Scientist: The target is bL25, a large ribosomal subunit protein from Paenibacillaceae, or possibly one domain of it.

Its sequence is MKLQLQAELRQTTTRSAIRKLREEKKVPGVVYGKMTEPVSIALDEKALLKALHYPNALIELEAPGLNKLAVIHAVDRDPIHHRILAVDLHQIQLNERVKVHVRIEPIPDPDGKMIPYQMFLHEIHVDCLPGQIPEAIALDLTPIREGKAIFVKDLDIPEGVHVLTRADEVIAAPFHTISEAEPAAETAAEAAE

The starting minibinder, 63 residues long, is SDIEHMKRFFRRELAEDPGNELARRLLERLEAAGGDDEIDQVEIMREYRRYLVEQRREEERRQ

Backbone model:
């Protein structure tokens, strides 16, 4: 997904500059990358929050004298007030591979029934070209129905994407040990009490 | 080189704010480095981001 963000240049760390950013509801940040000079920027907080709904989105930064394609690398938030305090962006080239985390999304049961399982891993680390970054990796739950765990090596990975997460890591497993005794068997025993 | 790009960045930050002691210290570290493989750009910029975060928290406490 590609998004445009307007940016301001030449921010500083003086108290008056920091106060002005807060008053204008702007977030300080730096865009940087290989073989390029870092640039201090300020972004509108509201626009940045919208962009954060799309992890790994390709960001076109627009400012006078700046036209850079980037991805959001790191965000510092105030956990109490949900404010963004600072942001880093990595400048990217479309022909340069990037390392990003991609969300794992279970495929919904077409019958609408929940399958009892536990997720141990919610994302994977991958290497691909920016235009090939998937929004998510679909997780086929068929092995869970057969009583089997799903490992990273079992994922259906799009063409051009290389998985960096260990192939033997467990993504999901059936709820068939202690949890099987709690939700099904133990609930039935407690109801008979 | 990435070191030379970062040096230019911190020199500009110091020109805009000569009292930015973190930028001065980071520039000195970059000037002491022998090559790009002695420096982690991501970690340098992470240190700078933490400083920005602290300055914003300080300003919020004064309001």
């Amino acid at each position: 997904m590609k998004l445009q963000l307007q940016a301001e240049l030449r921010q500083t760390t003086t108290r008056s500059a920091i106060r002005k950013l807060r008053e204008e509801k702007k977030v300080p940040g730096v865009v940087y990358g290989k073989m390029t000079e870092p640039v201090s920027i300020a972004l509108d907080e509201k626009a940045l929050l919208k962009a954060l709904h799309y992890p790994n989105a390709l960001i076109e930064l627009e400012a006078p004298g700046l036209n850079k394609l980037a991805v959001i690398h790191a965000v510092d938030r105030d956990p109490i007030h949900h404010r963004i305090l600072a942001v880093d962006l990595h400048q990217i080239q479309l022909n340069e591979r990037v390392k990003v985390h991609v969300r794992i999304e279970p495929i919904p049961d077409p019958d609408g029934k929940m399958i009892p399982y536990q997720m141990f891993l919610h994302e994977i680390h991958v290497d691909c070209l920016p235009g090939q970054i998937p929004e998510a990796i679909a997780l086929d739950l068929t092995p869970i129905r057969e009583g089997k765990a799903i490992f990273v090596k079992d994922l259906d990975i799009p063409e051009g994407v290389h998985v960096l997460t260990r192939a033997d890591e467990v993504i999901a497993a059936p709820f068939h040990t202690i949890s099987e005794a709690e939700p099904a068997a133990e609930t039935a025993a407690e109801a008979a009490e | 080189s990435d070191i030379e790009h970062m040096k230019r960045f911190f020199r500009r930050e110091l020109a805009e704010d000569p009292g930015n002691e973190l930028a001065r210290r980071l520039l000195e570290r970059l000037e002491a480095a022998g090559g790009d493989d002695e420096i982690d750009q991501v970690e340098i910029m992470r240190e700078y981001r933490r400083y920005l975060v602290e300055q914003r928290r300080e300003e919020e406490r004064r309001q």

Where does it sit?

Colleague: Its first and third helices lie across target strands bearing Val30, Tyr32 and Leu85, reaching nearby loops and an arginine-rich helix. All the structures and binding outcomes here are computed, not measured. Each trial is compared with the parent, the best design so far.

Scientist: What does E60Y do? Binder Glu60 forms a salt bridge with target Arg83 but lies near the like-charged Asp78.

Colleague: It ranks worse. The tyrosine rests against target Arg22, Arg83 and Leu85, which probably fails to repay the lost charge pairing.

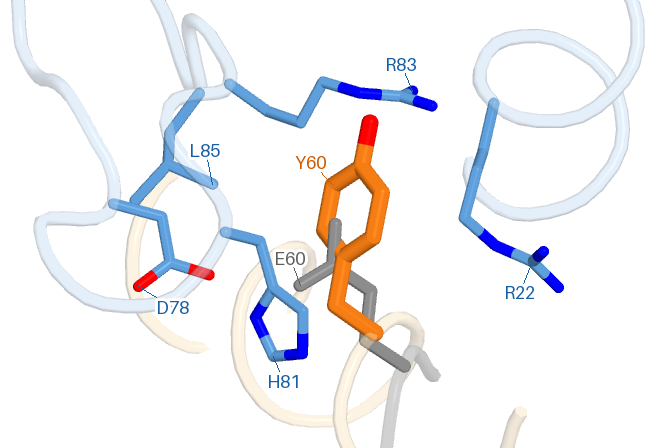
E60Y, with the old side chain gray, the new one orange, and target residues including Arg22, Asp78 and Arg83 blue. These views use one predicted model apiece and draw its polar contacts as dashes; the description keeps to bonds found in a majority of the models.

Scientist: And E31L with V42E? Binder Glu31 has no stable target contact, while Val42 grazes target Tyr32, His73 and His90.

Colleague: The pair is predicted to impair binding. Leu31 makes no steady contact either. Glu42 hydrogen-bonds to target His73, but binder Arg56 loses several contacts. Neither edit can be blamed alone.

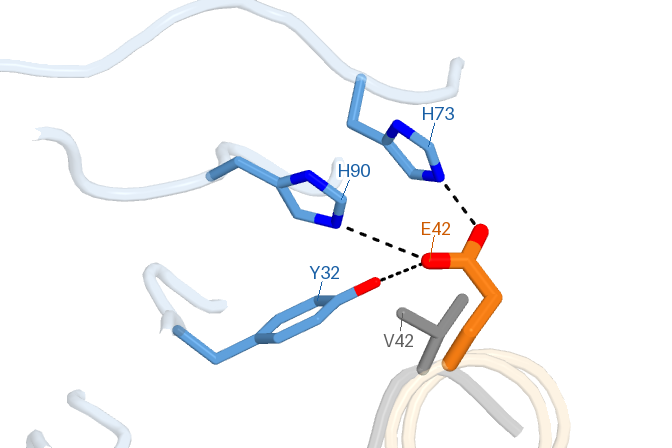
V42E beside target Tyr32, His73 and His90.

Scientist: What about D17K with M45F? Binder Asp17 hydrogen-bonds to target Thr13 and touches Thr14; Met45 nestles against target Val30, Tyr32 and Pro38.

Colleague: That ranks far worse, and the binder cannot be placed reliably. A rigid ring may fit badly where methionine can bend, or lysine may disturb the loop contact.

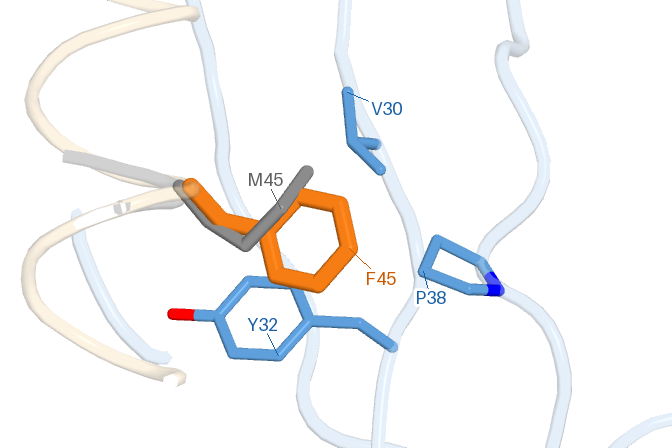
M45F, overlaid on the parent's pose, with target Val30, Tyr32 and Pro38.

Scientist: Take V42Y with R56M. Binder Val42 skims the target's aromatic patch; Arg56 lies against target Ile18, Pro28 and Leu85 and hydrogen-bonds to the backbone of Lys26 and Leu85.

Colleague: Together they are predicted to boost binding, and both carry forward. Tyr42 meets target Tyr32 and His90, Met56 meets target Ile18, Arg22, Pro28 and Leu85, and binder Tyr48 reaches target Val30. Methionine plausibly suits its largely nonpolar surroundings, though either edit could be responsible.

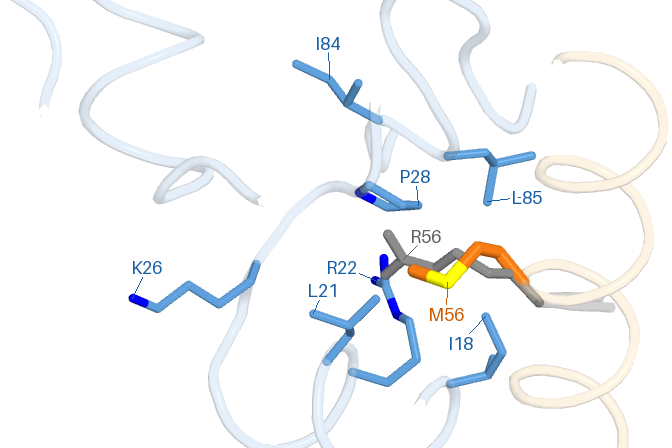
R56M among target Ile18, Arg22, Pro28 and Leu85.

Scientist: How does Y42E fare, replacing that tyrosine against target Tyr32 and His90?

Colleague: It ranks better and becomes the parent. Glu42 hydrogen-bonds to target Tyr32, His73 and His90, and binder Tyr51 to target Thr13. A carboxylate seems to suit the polar groups on those rings. Its earlier poor showing may reflect E31L or the different parent.

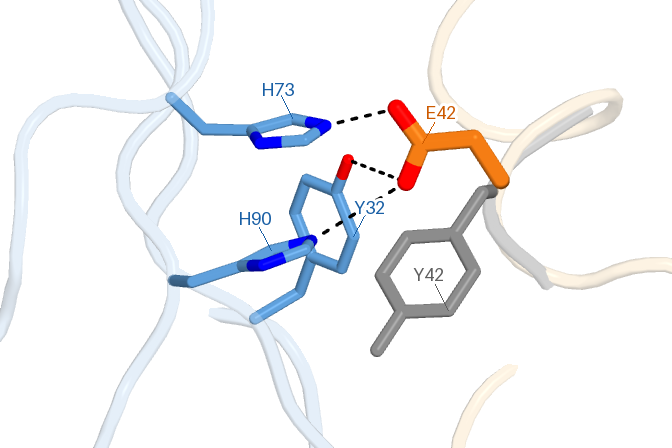
Y42E facing target Tyr32, His73 and His90.

Scientist: And H5N? Binder His5 touches target Met35, Thr36 and Glu37, hydrogen-bonding to the Glu37 backbone.

Colleague: The ranking hardly moves, so the parent stays. Asn5 still touches target Thr36 and Glu37, suggesting histidine's extra contacts matter little.

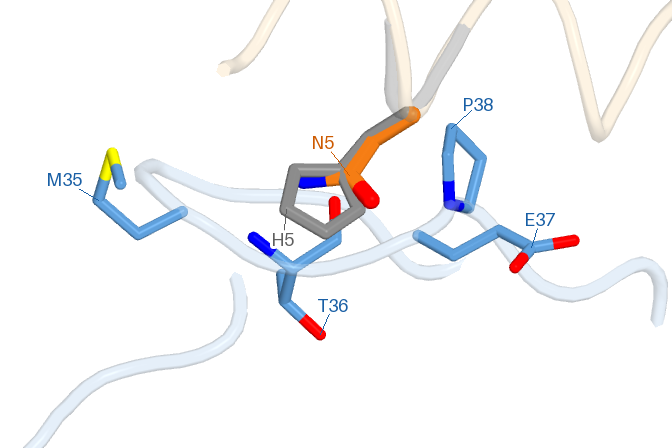
H5N alongside target Met35, Thr36 and Glu37.

Scientist: Consider E16S, D17L and E59M. Binder Glu16 touches target Thr12, and Asp17 target Thr14. Glu59 lies along target Ile18, Arg19 and Arg22, with a salt bridge to Arg19.

Colleague: Predicted binding is about the same, and none is kept. Ser16 hydrogen-bonds to the backbone of target Gln11, Leu17 touches target Thr13 and Thr14, and Met59 keeps glutamate's neighbours without the salt bridge. Gains and losses may cancel.

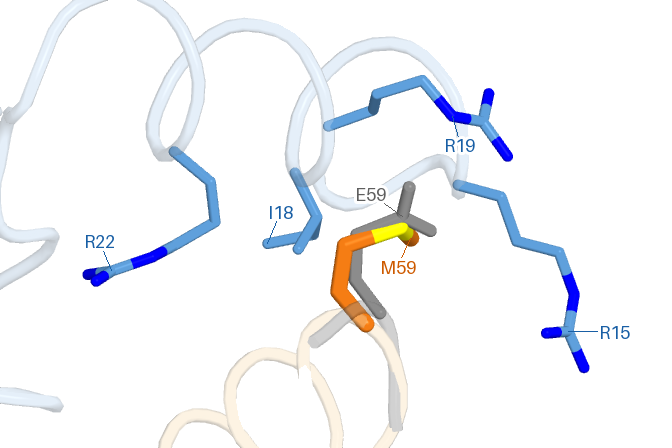
E59M near target Ile18, Arg19 and Arg22.

Scientist: What of D17N, R49V and Y51A? Binder Asp17 touches target Thr14, Arg49 forms salt bridges with target Asp76 and Asp88, and Tyr51 hydrogen-bonds to target Thr13.

Colleague: This ties roughly with the parent, which stays. Asn17 hydrogen-bonds to target Thr13, Val49 touches target Val30, and Ala51 makes no lasting contact. Binder Arg46 now pairs with target Asp76, perhaps standing in for Arg49.

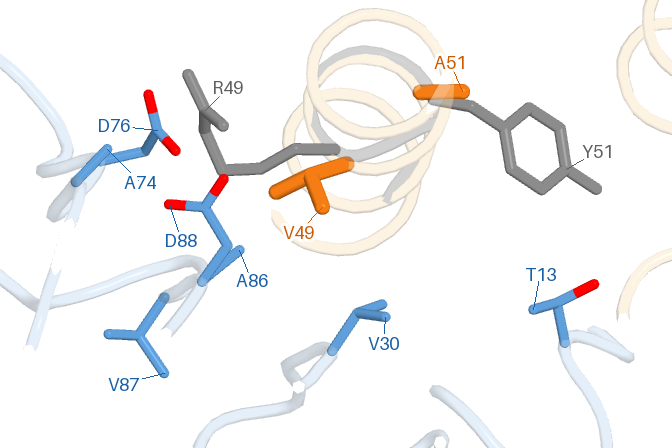
R49V and Y51A with target Thr13, Val30, Asp76 and Asp88.

Scientist: And E13V, N20I and E42P? The old binder residues all make hydrogen bonds: Glu13 to target Ser40, Asn20 to target Thr13, and Glu42 to target Tyr32, His73 and His90.

Colleague: They rank level with the parent and are dropped. Ile20 rests on target Thr13, which Val13 only brushes, and Pro42 scarcely reaches target Tyr32. Binder Glu16 gains a hydrogen bond to target Gln11, but the contacts don't explain why so much loss is tolerated.

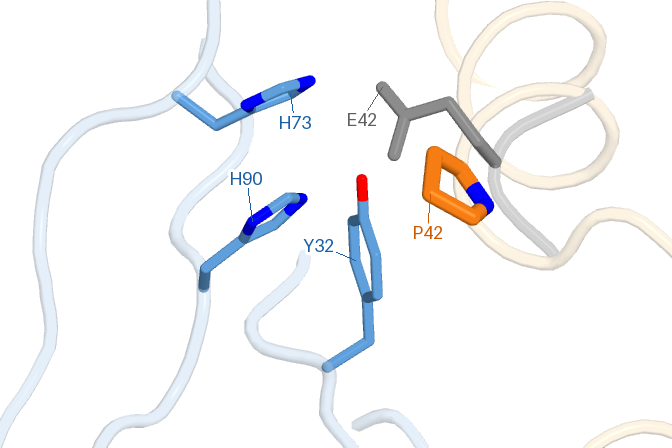
E42P next to target Tyr32, His73 and His90.

Scientist: How about D17L, L52Y and R57F? Binder Asp17 touches target Thr14, Leu52 target Arg10 and Pro28, and Arg57 target Leu85.

Colleague: These are predicted to diminish binding sharply. Leu17 retains target Thr14, Tyr52 hydrogen-bonds to target Arg10 and trades Pro28 for Thr13 and Val30, and Phe57 merely grazes target Asp78. Since D17L is tolerated in another combination, suspicion falls on the aromatic replacements, which may disturb how the helix sits.

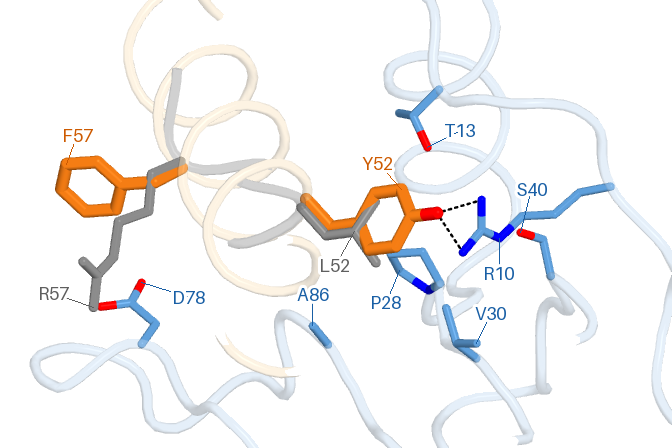
L52Y and R57F with target Arg10, Thr13, Pro28, Val30 and Asp78.

Scientist: What happens with Q41M and E58R? Binder Gln41 touches target Tyr32 and hydrogen-bonds to the Gly33 backbone; binder Glu58 has no regular target partner.

Colleague: Little changes in the ranking, and neither carries forward. Met41 leans on target Tyr32 and Gly33, perhaps offsetting the lost hydrogen bond, while Arg58 stays unengaged.

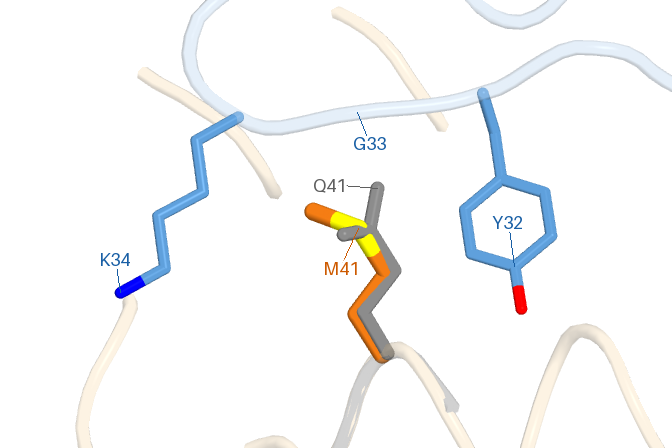
Q41M beside target Tyr32, Gly33 and Lys34.

Scientist: And E13R, Q41E and E59L? Binder Glu13 hydrogen-bonds to target Ser40, Gln41 to target Gly33, and Glu59 pairs with target Arg19.

Colleague: The combination ranks far worse, leaving no trustworthy placement to inspect. Each edit alters charge at the interface, so an electrostatic mismatch is plausible, but its source is unclear.

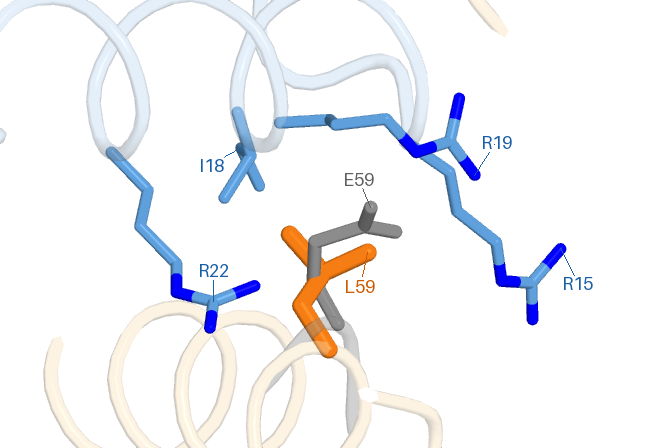
E59L with target Arg15, Ile18, Arg19 and Arg22.

Scientist: What does Y48K do, where binder Tyr48 rests on target Val30?

Colleague: It is predicted to impair binding. Lys48 still reaches target Val30 but brings positive charge near Arg10, and binder Phe9, Asp17 and Asn20 lose contacts. Repulsion and the missing ring may both contribute.

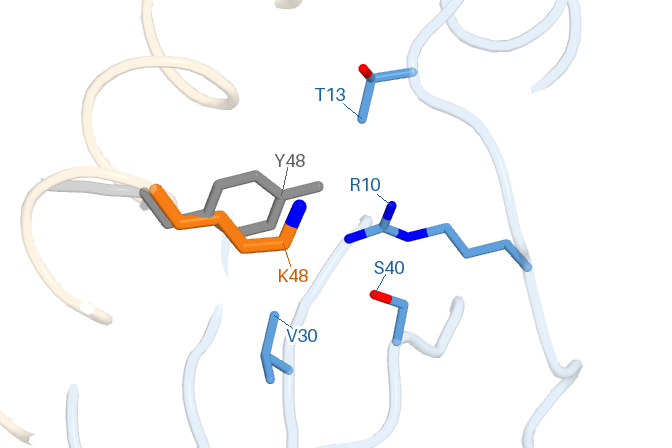
Y48K near target Arg10 and Val30.

Scientist: Take D17T with R49N. Binder Asp17 touches target Thr14, while Arg49 pairs with target Asp76 and Asp88 and lies against Ala74 and Ala86.

Colleague: This trial ranks worse. Thr17 only skims the target's threonine loop. Asn49 hydrogen-bonds to target Asp76 and touches Asp88, but the salt bridges are gone. Unlike in the R49V trial, binder Arg46 doesn't step in, which may explain the difference.

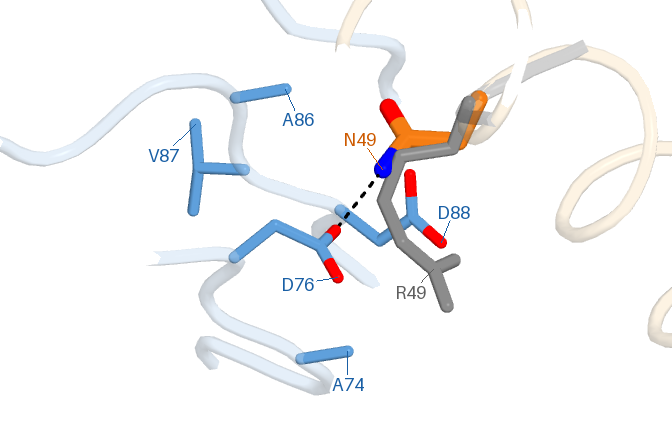
R49N among target Ala74, Asp76, Ala86 and Asp88.

Scientist: And H5N, L22Q and V53A? Binder His5 touches target Met35 through Glu37, Leu22 has no stable target contact, and Val53 meets target Asp76 and Leu85.

Colleague: They are predicted to improve binding, and all are kept. Asn5 touches target Thr36 and Glu37, Gln22 stays unengaged, and Ala53 keeps valine's partners. Binder Asp17 gains hydrogen bonds to target Thr13 and the Thr14 backbone, and Arg49 settles against target Asp76, though binder Glu42 and Tyr51 lose hydrogen bonds. H5N alone is neutral, so the gain probably involves the other edits; the smaller alanine might let the helix sit closer.

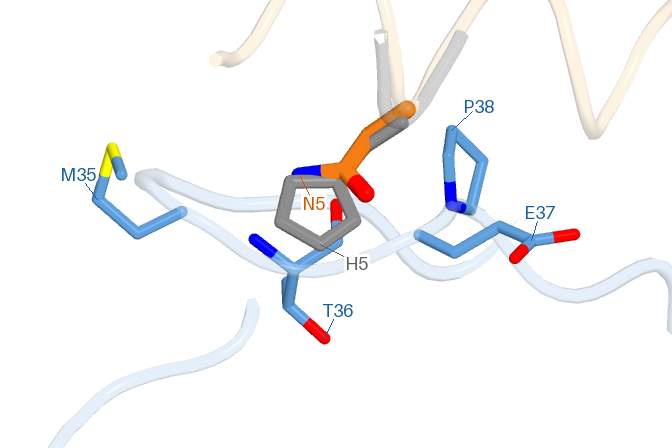
H5N with target Met35, Thr36, Glu37 and Pro38.

Scientist: Which design is best overall?

Colleague: That one, carrying H5N, L22Q, V42E, V53A and R56M relative to the start. It ranks far better than the starting design, with a confidently predicted interface.

Its sequence is SDIENMKRFFRRELAEDPGNEQARRLLERLEAAGGDDEIDQEEIMREYRRYLAEQMREEERRQ

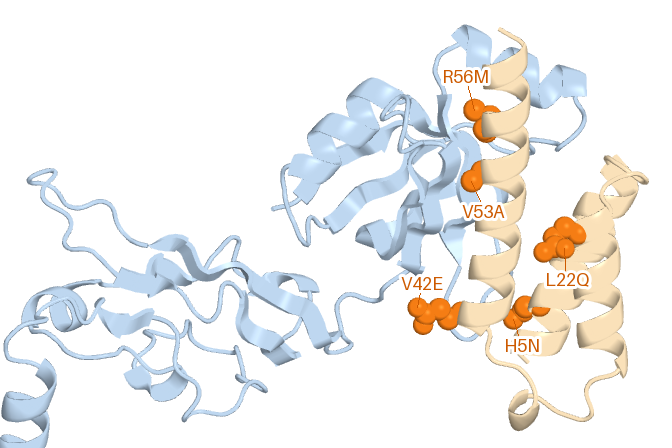
The final complex, with the target pale blue, the binder pale orange, and side chains that differ from the start as orange spheres.

Scientist: So what does this target want from a binder?

Colleague: The predictions favor a nonpolar core: binder Phe9, Met45 and Tyr48 over target Val30, Leu52 and Met56 at target Pro28, and a small Ala53 beside target Leu85. Around it they favor complementary charges, with binder Arg49 facing target Asp76 and Asp88, and binder Glu59 and Glu60 facing the target's arginines. Small polar residues at binder positions 17 and 20 meet the threonine loop, though some substitutions are tolerated. At binder position 42, by target His73, glutamate outranks tyrosine without appearing indispensable.

They disfavor lysine at binder position 48 and tyrosine at 60. Less certainly, because those edits come in combinations, they argue against aromatic rings at 45, 52 and 57, changing several interface charges together, and leaving the target's aspartate pair without a positive partner.